Interviewer: The target is from the large repetitive protein of Salmonella enterica: MPKNVVISEDGASISGTAEPGSAITIATPDGTPLGSGKADGEGHFTLPLVPAQTNGEQVTVTATDSANNVSPPTTAQAPRYHRPG

The starting nanobody is: QVQLQESGGGLVQAGGSLRLSCAASGRTSNIFAMGWFRQAPGTEREFVAAIFLLGDPTYYADSVKGRFTISIDKAKNTVYLQMNSLKPEDTAVYYCAAYENDEGGELYIYWGQGTQVTVSS

Predicted complex (target, then binder):
């Protein structure tokens, strides 16, 4: 299960930890894909969110190990930015 | 530079089954997920299912869980949607989607032209 999952204050990246080398998938709670990458040899990941997630959206992250075991999802919430016109 | 070609749609009686296919061609090396959406007349396009290429986790809309199965043949860059126990409310145009990140990490979504599924009562 991914841990310490945080969306950056600008909404442009998501980071956390998982089993080293695991495949990281990023989706909306309803399952729409947002991105994918891998945790490094120390289990850290930082992946871009483009476009940036800035409306308080929830984002789910899962990790899949080399034996194809998919973790339970971890949810993080995007910041809310509101700029006048 | 990704083209998607859906196939397998048609007319089927309620309770029947169909299998949709979607083949991706062109510059497919950056695709990280593929999926299916559907749209009935007078409604918004709605999510049906998705599969990620790393580790193959799958996601389904609640309305199709237990009836539809998404799968992928990575050697053919082809995603499938097995639709069982079809209901008239499954009637829609089904669209394939492919998701890629470019070199800057920007998300692009490619869409197919759609295939009609009609479920008669």
């Amino acid at each position: 299960m991914p841990k310490n999952v945080v969306i950056s204050e600008d909404g442009a990246s998501i980071s956390g930890t998982a089993e080293p080398g695991s495949a990281i998938t990023i989706a909306t709670p309803d399952g729409t894909p947002l991105g994918s990458g891998k945790a490094d040899g120390e289990g850290h990941f930082t992946l871009p969110l483009v476009p940036a997630q800035t409306n308080g959206e929830q984002v789910t992250v899962t990790a899949t190990d080399s034996a194809n075991n998919v973790s339970p999802p971890t949810t993080a919430q995007a910041p809310r930015y509101h700029r006048p016109g | 530079q990704v083209q998607l070609q859906e196939s397998g749609g048609g007319l089927v009686q309620a309770g029947g089954s169909l299998r949709l296919s979607c083949a991706a061609s062109g510059r497919t090396s950056n695709i990280f997920a593929m999926g299916w959406f559907r749209q009935a007349p007078g409604t918004e396009r709605e999510f049906v299912a998705a599969i990620f290429l790393l580790g193959d986790p799958t996601y389904y809309a609640d309305s199709v869980k237990g009836r539809f199965t998404i799968s992928i043949d990575k050697a053919k860059n082809t995603v499938y949607l097995q639709m069982n126990s079809l209901k008239p409310e499954d009637t829609a145009v089904y669209y394939c989607a492919a998701y890629e990140n470019d070199e800057g990490g920007e998300l692009y979504i490619y869409w197919g032209q759609g295939t009609q599924v009609t479920v008669s009562s």

Where is the site?

Designer: It spans target strands carrying Ala23 to Ala27, Leu34 to Lys38, Thr62 and Thr64, plus loops carrying Gly31, Pro33 and Val50. Numbering is sequential along each chain, not an antibody scheme. All structures and binding effects here are computed, not measured.

Interviewer: What happens with phenylalanine 52 to asparagine and glycine 55 to serine, in the binder's CDR2 loop?

Designer: Computed binding goes down. Neither the start nor this variant has a reliable bound model, so contacts cannot explain it. The start remains the current lead.

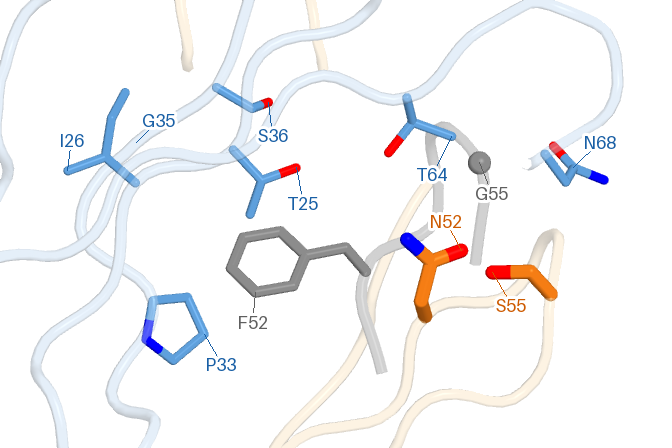
Phenylalanine 52 to asparagine and glycine 55 to serine, with old side chains gray, new ones orange, and target residues including Thr25 and Pro33 blue. Here and below, any dashes link polar atoms that lie close in one sampled model; the text goes by what most predictions agree on, which may be fewer bonds.

Interviewer: And alanine 50 to serine in CDR2, with asparagine 101 to tyrosine in CDR3?

Designer: A predicted gain, and both carry forward. A defined complex emerges: Ser50 hydrogen-bonds to the target's Gly31 backbone and touches its Pro33, while Tyr101 bonds to the target's Ser36 backbone and rests against its Pro48. Either swap could be responsible.

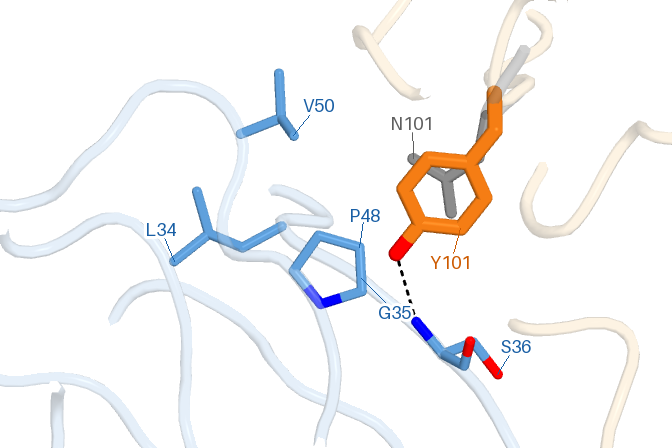
Asparagine 101 to tyrosine, with target Ser36, Pro48 and Val50.

Interviewer: What about phenylalanine 52 to methionine, glycine 55 to glutamate and tyrosine 59 to arginine, all in CDR2?

Designer: A large predicted loss. In the current lead, Phe52 covers target Thr25, Ala27, Pro33 and Ser36, Tyr59 meets target Ala27 and Gly31, and Gly55 only grazes the surface. The variant has no dependable placement, perhaps because flexible or charged chains replace rings on an uncharged patch.

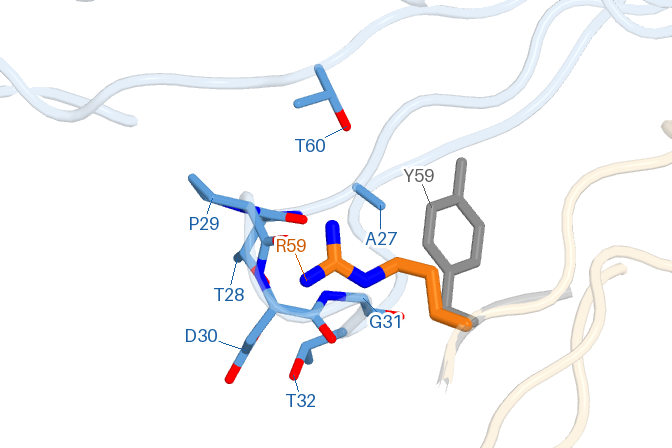
Tyrosine 59 to arginine, overlaid on the earlier pose near target Ala27 and Gly31.

Interviewer: Phenylalanine 32 to serine in CDR1, with tyrosine 99 to histidine in CDR3?

Designer: Computed binding falls sharply. Phe32 lies along target Leu34, Gly35 and Ser36, and Tyr99 against target Pro33. Smaller, more polar replacements plausibly give up nonpolar packing, and the docking becomes uncertain.

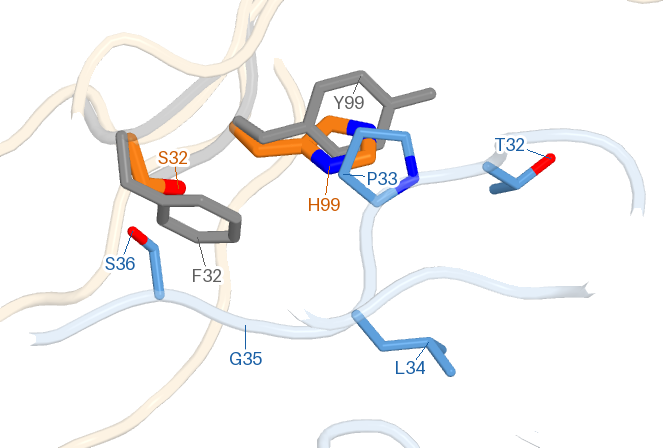
Phenylalanine 32 to serine and tyrosine 99 to histidine, overlaid on the earlier pose beside target Thr32 to Ser36.

Interviewer: How does tyrosine 101 to tryptophan fare?

Designer: It is predicted to bind worse, with no clear bound arrangement. The bulkier ring may not fit where tyrosine reaches the target's Ser36 backbone and Pro48.

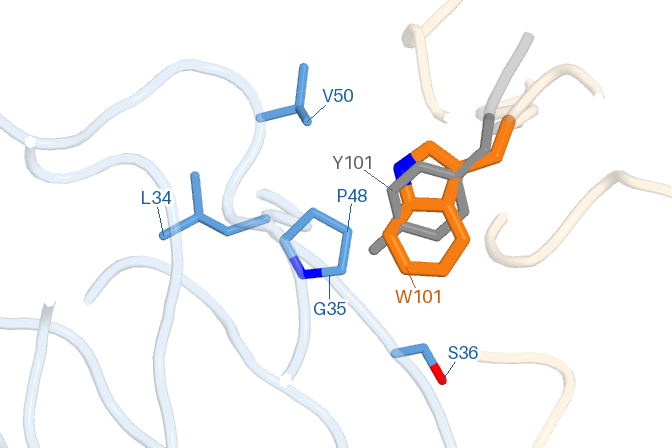
Tyrosine 101 to tryptophan, with target Ser36 and Pro48.

Interviewer: And aspartate 56 to glycine in CDR2, with tyrosine 99 to phenylalanine and leucine 107 to alanine in CDR3?

Designer: Computed binding goes up, making this the current lead. Asp56 has no lasting contact, whereas the Gly56 backbone hydrogen-bonds to target Thr64, and binder Pro57 shifts from target Thr25 to Thr62. Phe99 and Ala107 retain their predecessors' contacts with target Pro33 and Val50, respectively. Glycine may let the loop settle, but no swap is isolated.

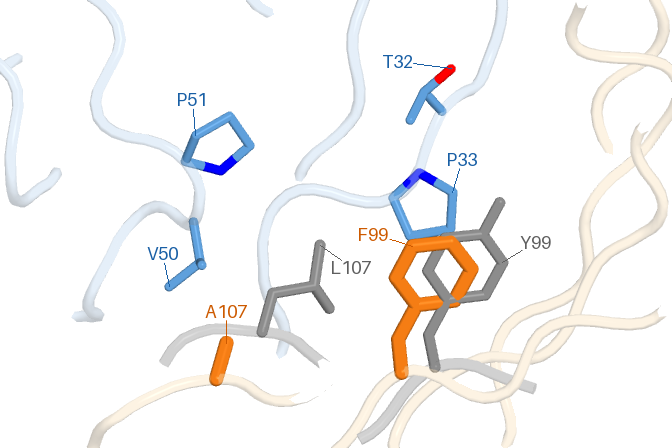
Tyrosine 99 to phenylalanine and leucine 107 to alanine, with target Pro33 and Val50.

Interviewer: What does serine 50 to isoleucine do?

Designer: It brings a large predicted loss, and the model no longer places the binder reliably. Isoleucine's side chain cannot replace serine's hydrogen bond to target Gly31, and its branching may crowd target Pro33.

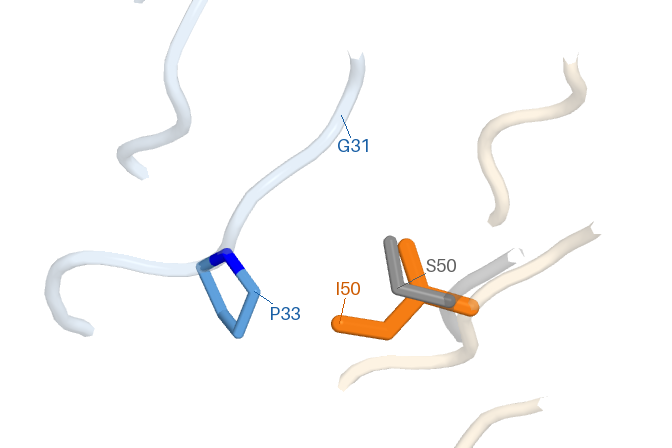
Serine 50 to isoleucine, with target Gly31 and Pro33.

Interviewer: Proline 57 to tyrosine, in CDR2?

Designer: Computed binding is essentially unchanged. Tyrosine keeps proline's contact with target Thr62 and adds target Val70, while binder Phe99 and Tyr101 pick up target Thr32 and Gly35. Extra contact need not help, and Pro57 stays.

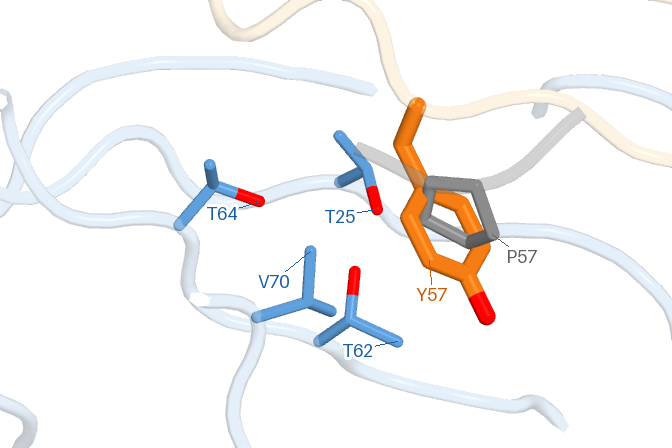
Proline 57 to tyrosine, with target Thr62 and Val70.

Interviewer: What about serine 50 to tyrosine with proline 57 to valine?

Designer: That is predicted to bind far worse, leaving no trustworthy complex. Tyrosine may be too large for serine's place beside target Gly31 and Pro33, though losing the rigid proline against target Thr62 could also matter.

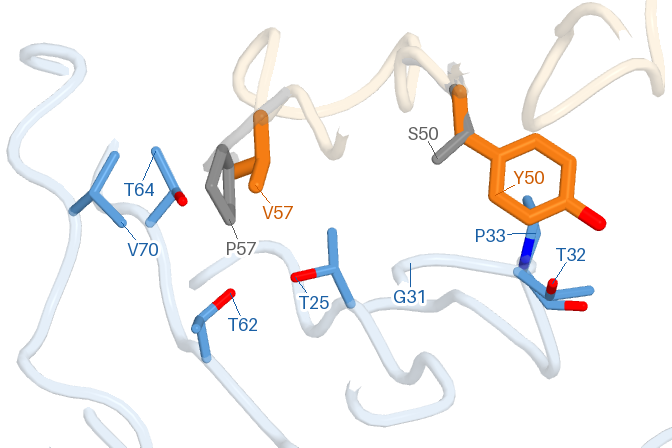
Serine 50 to tyrosine and proline 57 to valine, overlaid on the earlier pose near target Gly31, Pro33 and Thr62.

Interviewer: And serine 50 to asparagine?

Designer: A predicted loss, so serine stays. Both polar side chains bond to the target's Gly31 backbone and touch its Pro33, so the contacts leave the difference unexplained.

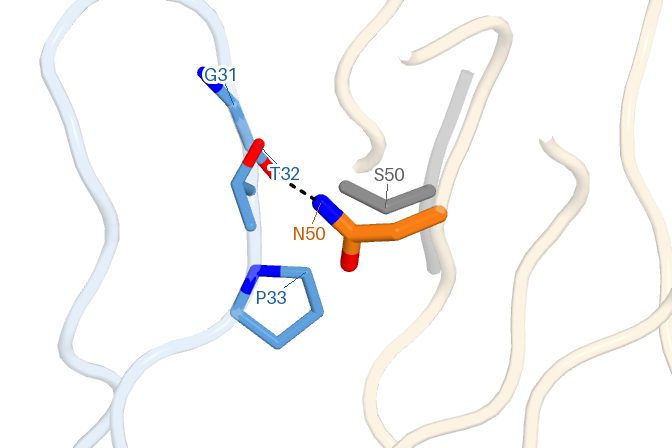
Serine 50 to asparagine, with target Gly31, Thr32 and Pro33.

Interviewer: How about tyrosine 101 to serine?

Designer: It is predicted to bind better and joins the current lead. Tyrosine's hydrogen bonds, here to the backbone of target Ser36 and Pro48, disappear. Ser101 instead meets target Val50, and binder Phe32 gains target Pro33. A smaller residue may let the neighbouring loops seat more snugly.

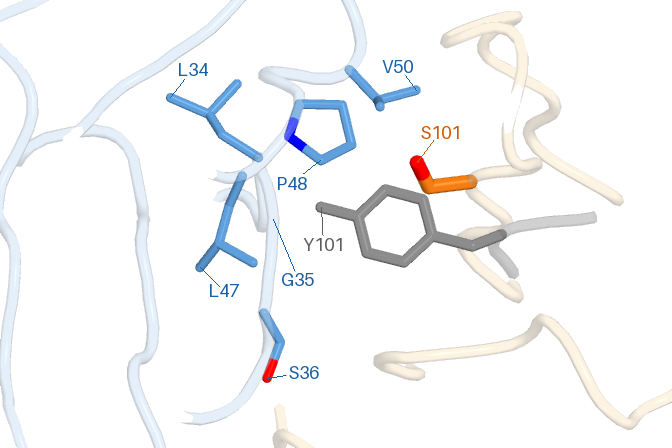
Tyrosine 101 to serine, with target Ser36, Pro48 and Val50.

Interviewer: Phenylalanine 99 to alanine?

Designer: Computed binding drops. The ring rests on target Pro33, whereas alanine makes no persistent contact. Aromatic faces pair well with proline rings, and a methyl group is probably too short to substitute.

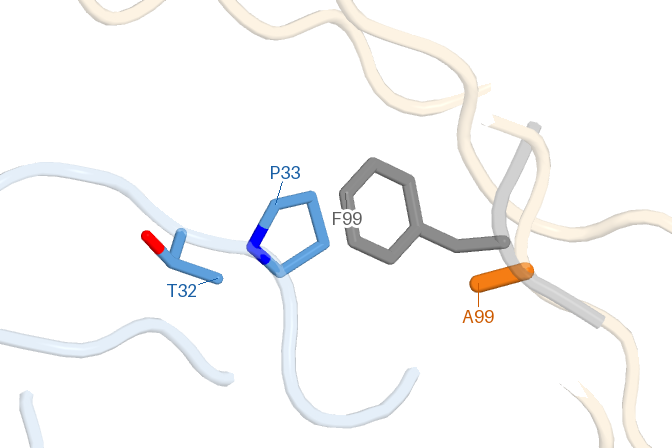
Phenylalanine 99 to alanine, with target Thr32 and Pro33.

Interviewer: What comes of phenylalanine 52 to aspartate with alanine 107 to methionine?

Designer: A large predicted loss, with no settled binding geometry. Phe52 fits among target Thr25, Ile26, Ala27, Pro33 and Ser36, where burying a charge would likely be costly. Methionine might also crowd alanine's spot against target Val50.

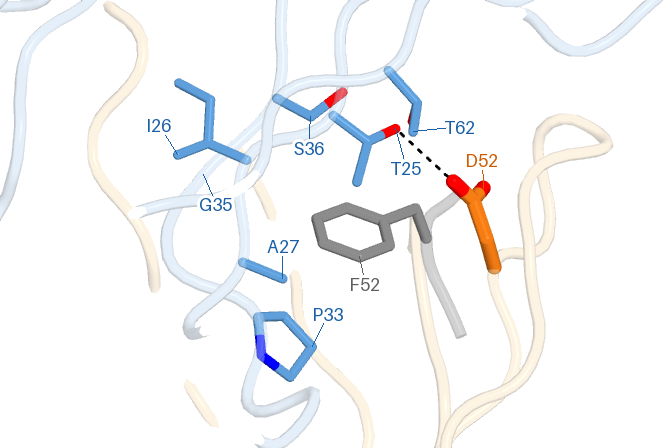
Phenylalanine 52 to aspartate, with target Thr25, Ala27, Pro33 and Ser36.

Interviewer: And phenylalanine 32 to tryptophan, phenylalanine 52 to arginine and glycine 55 to glutamate?

Designer: Computed binding goes down steeply. Both phenylalanines touch target Pro33 and Ser36 in the current lead, while Gly55 skims target Thr25 and Thr64. Added bulk and charge may disrupt that fit, but the variant's placement is too uncertain to tell.

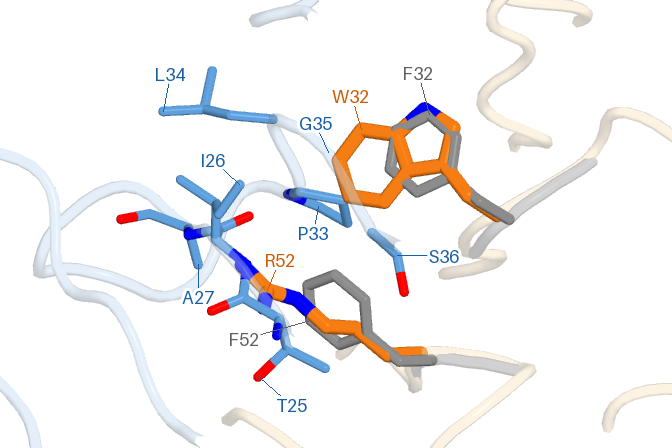
Phenylalanine 32 to tryptophan and phenylalanine 52 to arginine, overlaid on the earlier pose near target Pro33 and Ser36.

Interviewer: What about serine 50 to asparagine together with glutamate 100 to serine in CDR3?

Designer: The pair gives a predicted gain and is kept. Asn50 preserves the contacts with target Gly31 and Pro33, and Ser100, like glutamate, only brushes target Val50. Binder Phe32 loses target Ser36, and binder Phe47 loses target Gly31, so contacts offer no explanation. Since asparagine alone hurts in an earlier lead, removing glutamate's charge may help, but Ser101 is now present too.

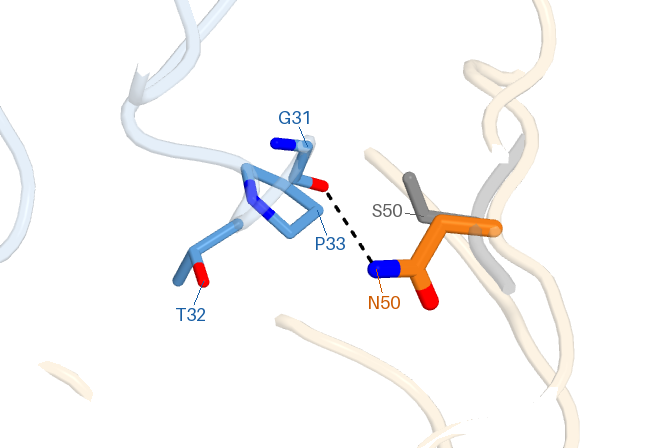
Serine 50 to asparagine, beside target Gly31 and Pro33.

Interviewer: Leucine 54 to isoleucine, in CDR2?

Designer: Computed binding rises, and this becomes the current lead. Leucine touches target Ser36 and Gly37, while isoleucine reaches target Ala23, Gly37 and Lys38. Branching nearer the backbone seems to help it bridge the two strands.

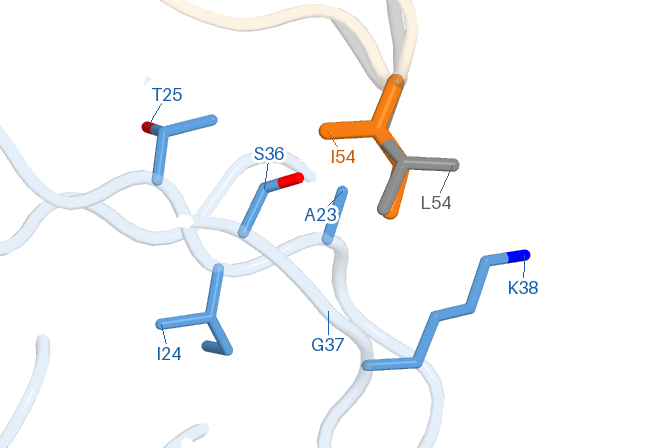
Leucine 54 to isoleucine, with target Ala23, Gly37 and Lys38.

Interviewer: And isoleucine 54 to phenylalanine, glycine 56 to serine and serine 100 to proline?

Designer: The variant is predicted to bind much worse and lacks a convincing docked structure. Phenylalanine may overfill isoleucine's place between the target strands. Gly56 and Ser100 make only glancing contact, so their swaps may act by restricting loop shape. These effects cannot be separated.

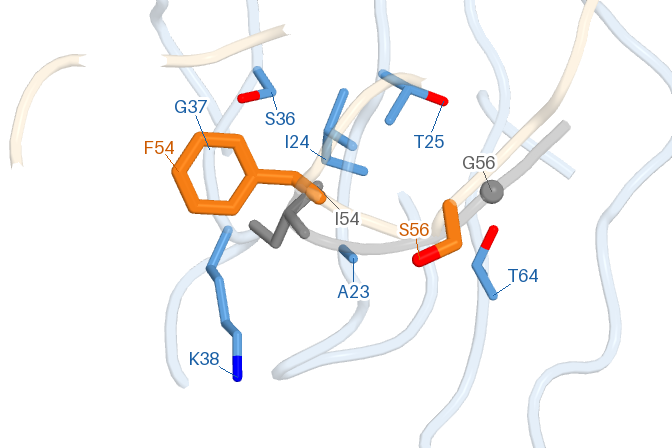
Isoleucine 54 to phenylalanine and glycine 56 to serine, overlaid on the earlier pose near target Ala23, Gly37 and Thr64.

Interviewer: Which design comes out best?

Designer: The variant that introduces Ile54, also carrying Asn50, Gly56, Phe99, Ser100, Ser101 and Ala107. It is predicted to bind far better than the start, with a confidently modelled interface.

Its sequence is: QVQLQESGGGLVQAGGSLRLSCAASGRTSNIFAMGWFRQAPGTEREFVANIFLIGGPTYYADSVKGRFTISIDKAKNTVYLQMNSLKPEDTAVYYCAAFSSDEGGEAYIYWGQGTQVTVSS

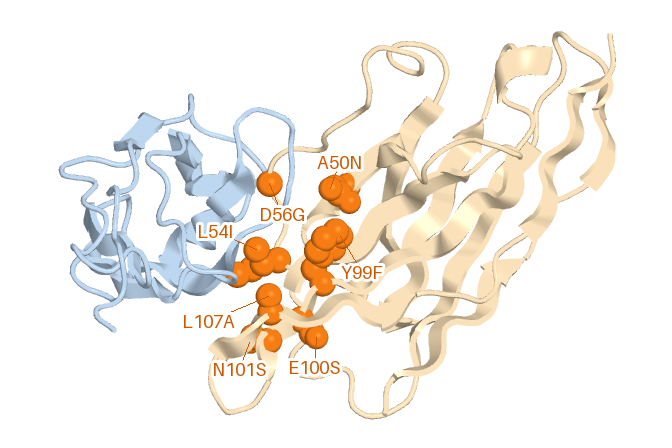
The final complex, with the target pale blue, the binder pale orange and side chains differing from the start as orange spheres.

Interviewer: What does this target want from a binder?

Designer: The predictions favor aromatic rings around target Pro33, supplied by binder Phe32, Phe52 and Phe99, with Tyr59 against target Ala27 and Gly31. They favor a compact hydrogen-bond donor at binder position 50 for the target's Gly31 backbone, serine or asparagine depending on context. Branched Ile54 suits target Ala23, Gly37 and Lys38. Binder Pro57, next to flexible Gly56, meets target Thr62 and Val70, while small Ser101 and Ala107 sit against target Val50.

They disfavor isoleucine at binder position 50, large rings at 101 and trimming 99 to alanine. Variants that replace Phe32 or Phe52, add charge to CDR2, or put a ring at 50 or 54 also show predicted losses, though always with several swaps at once.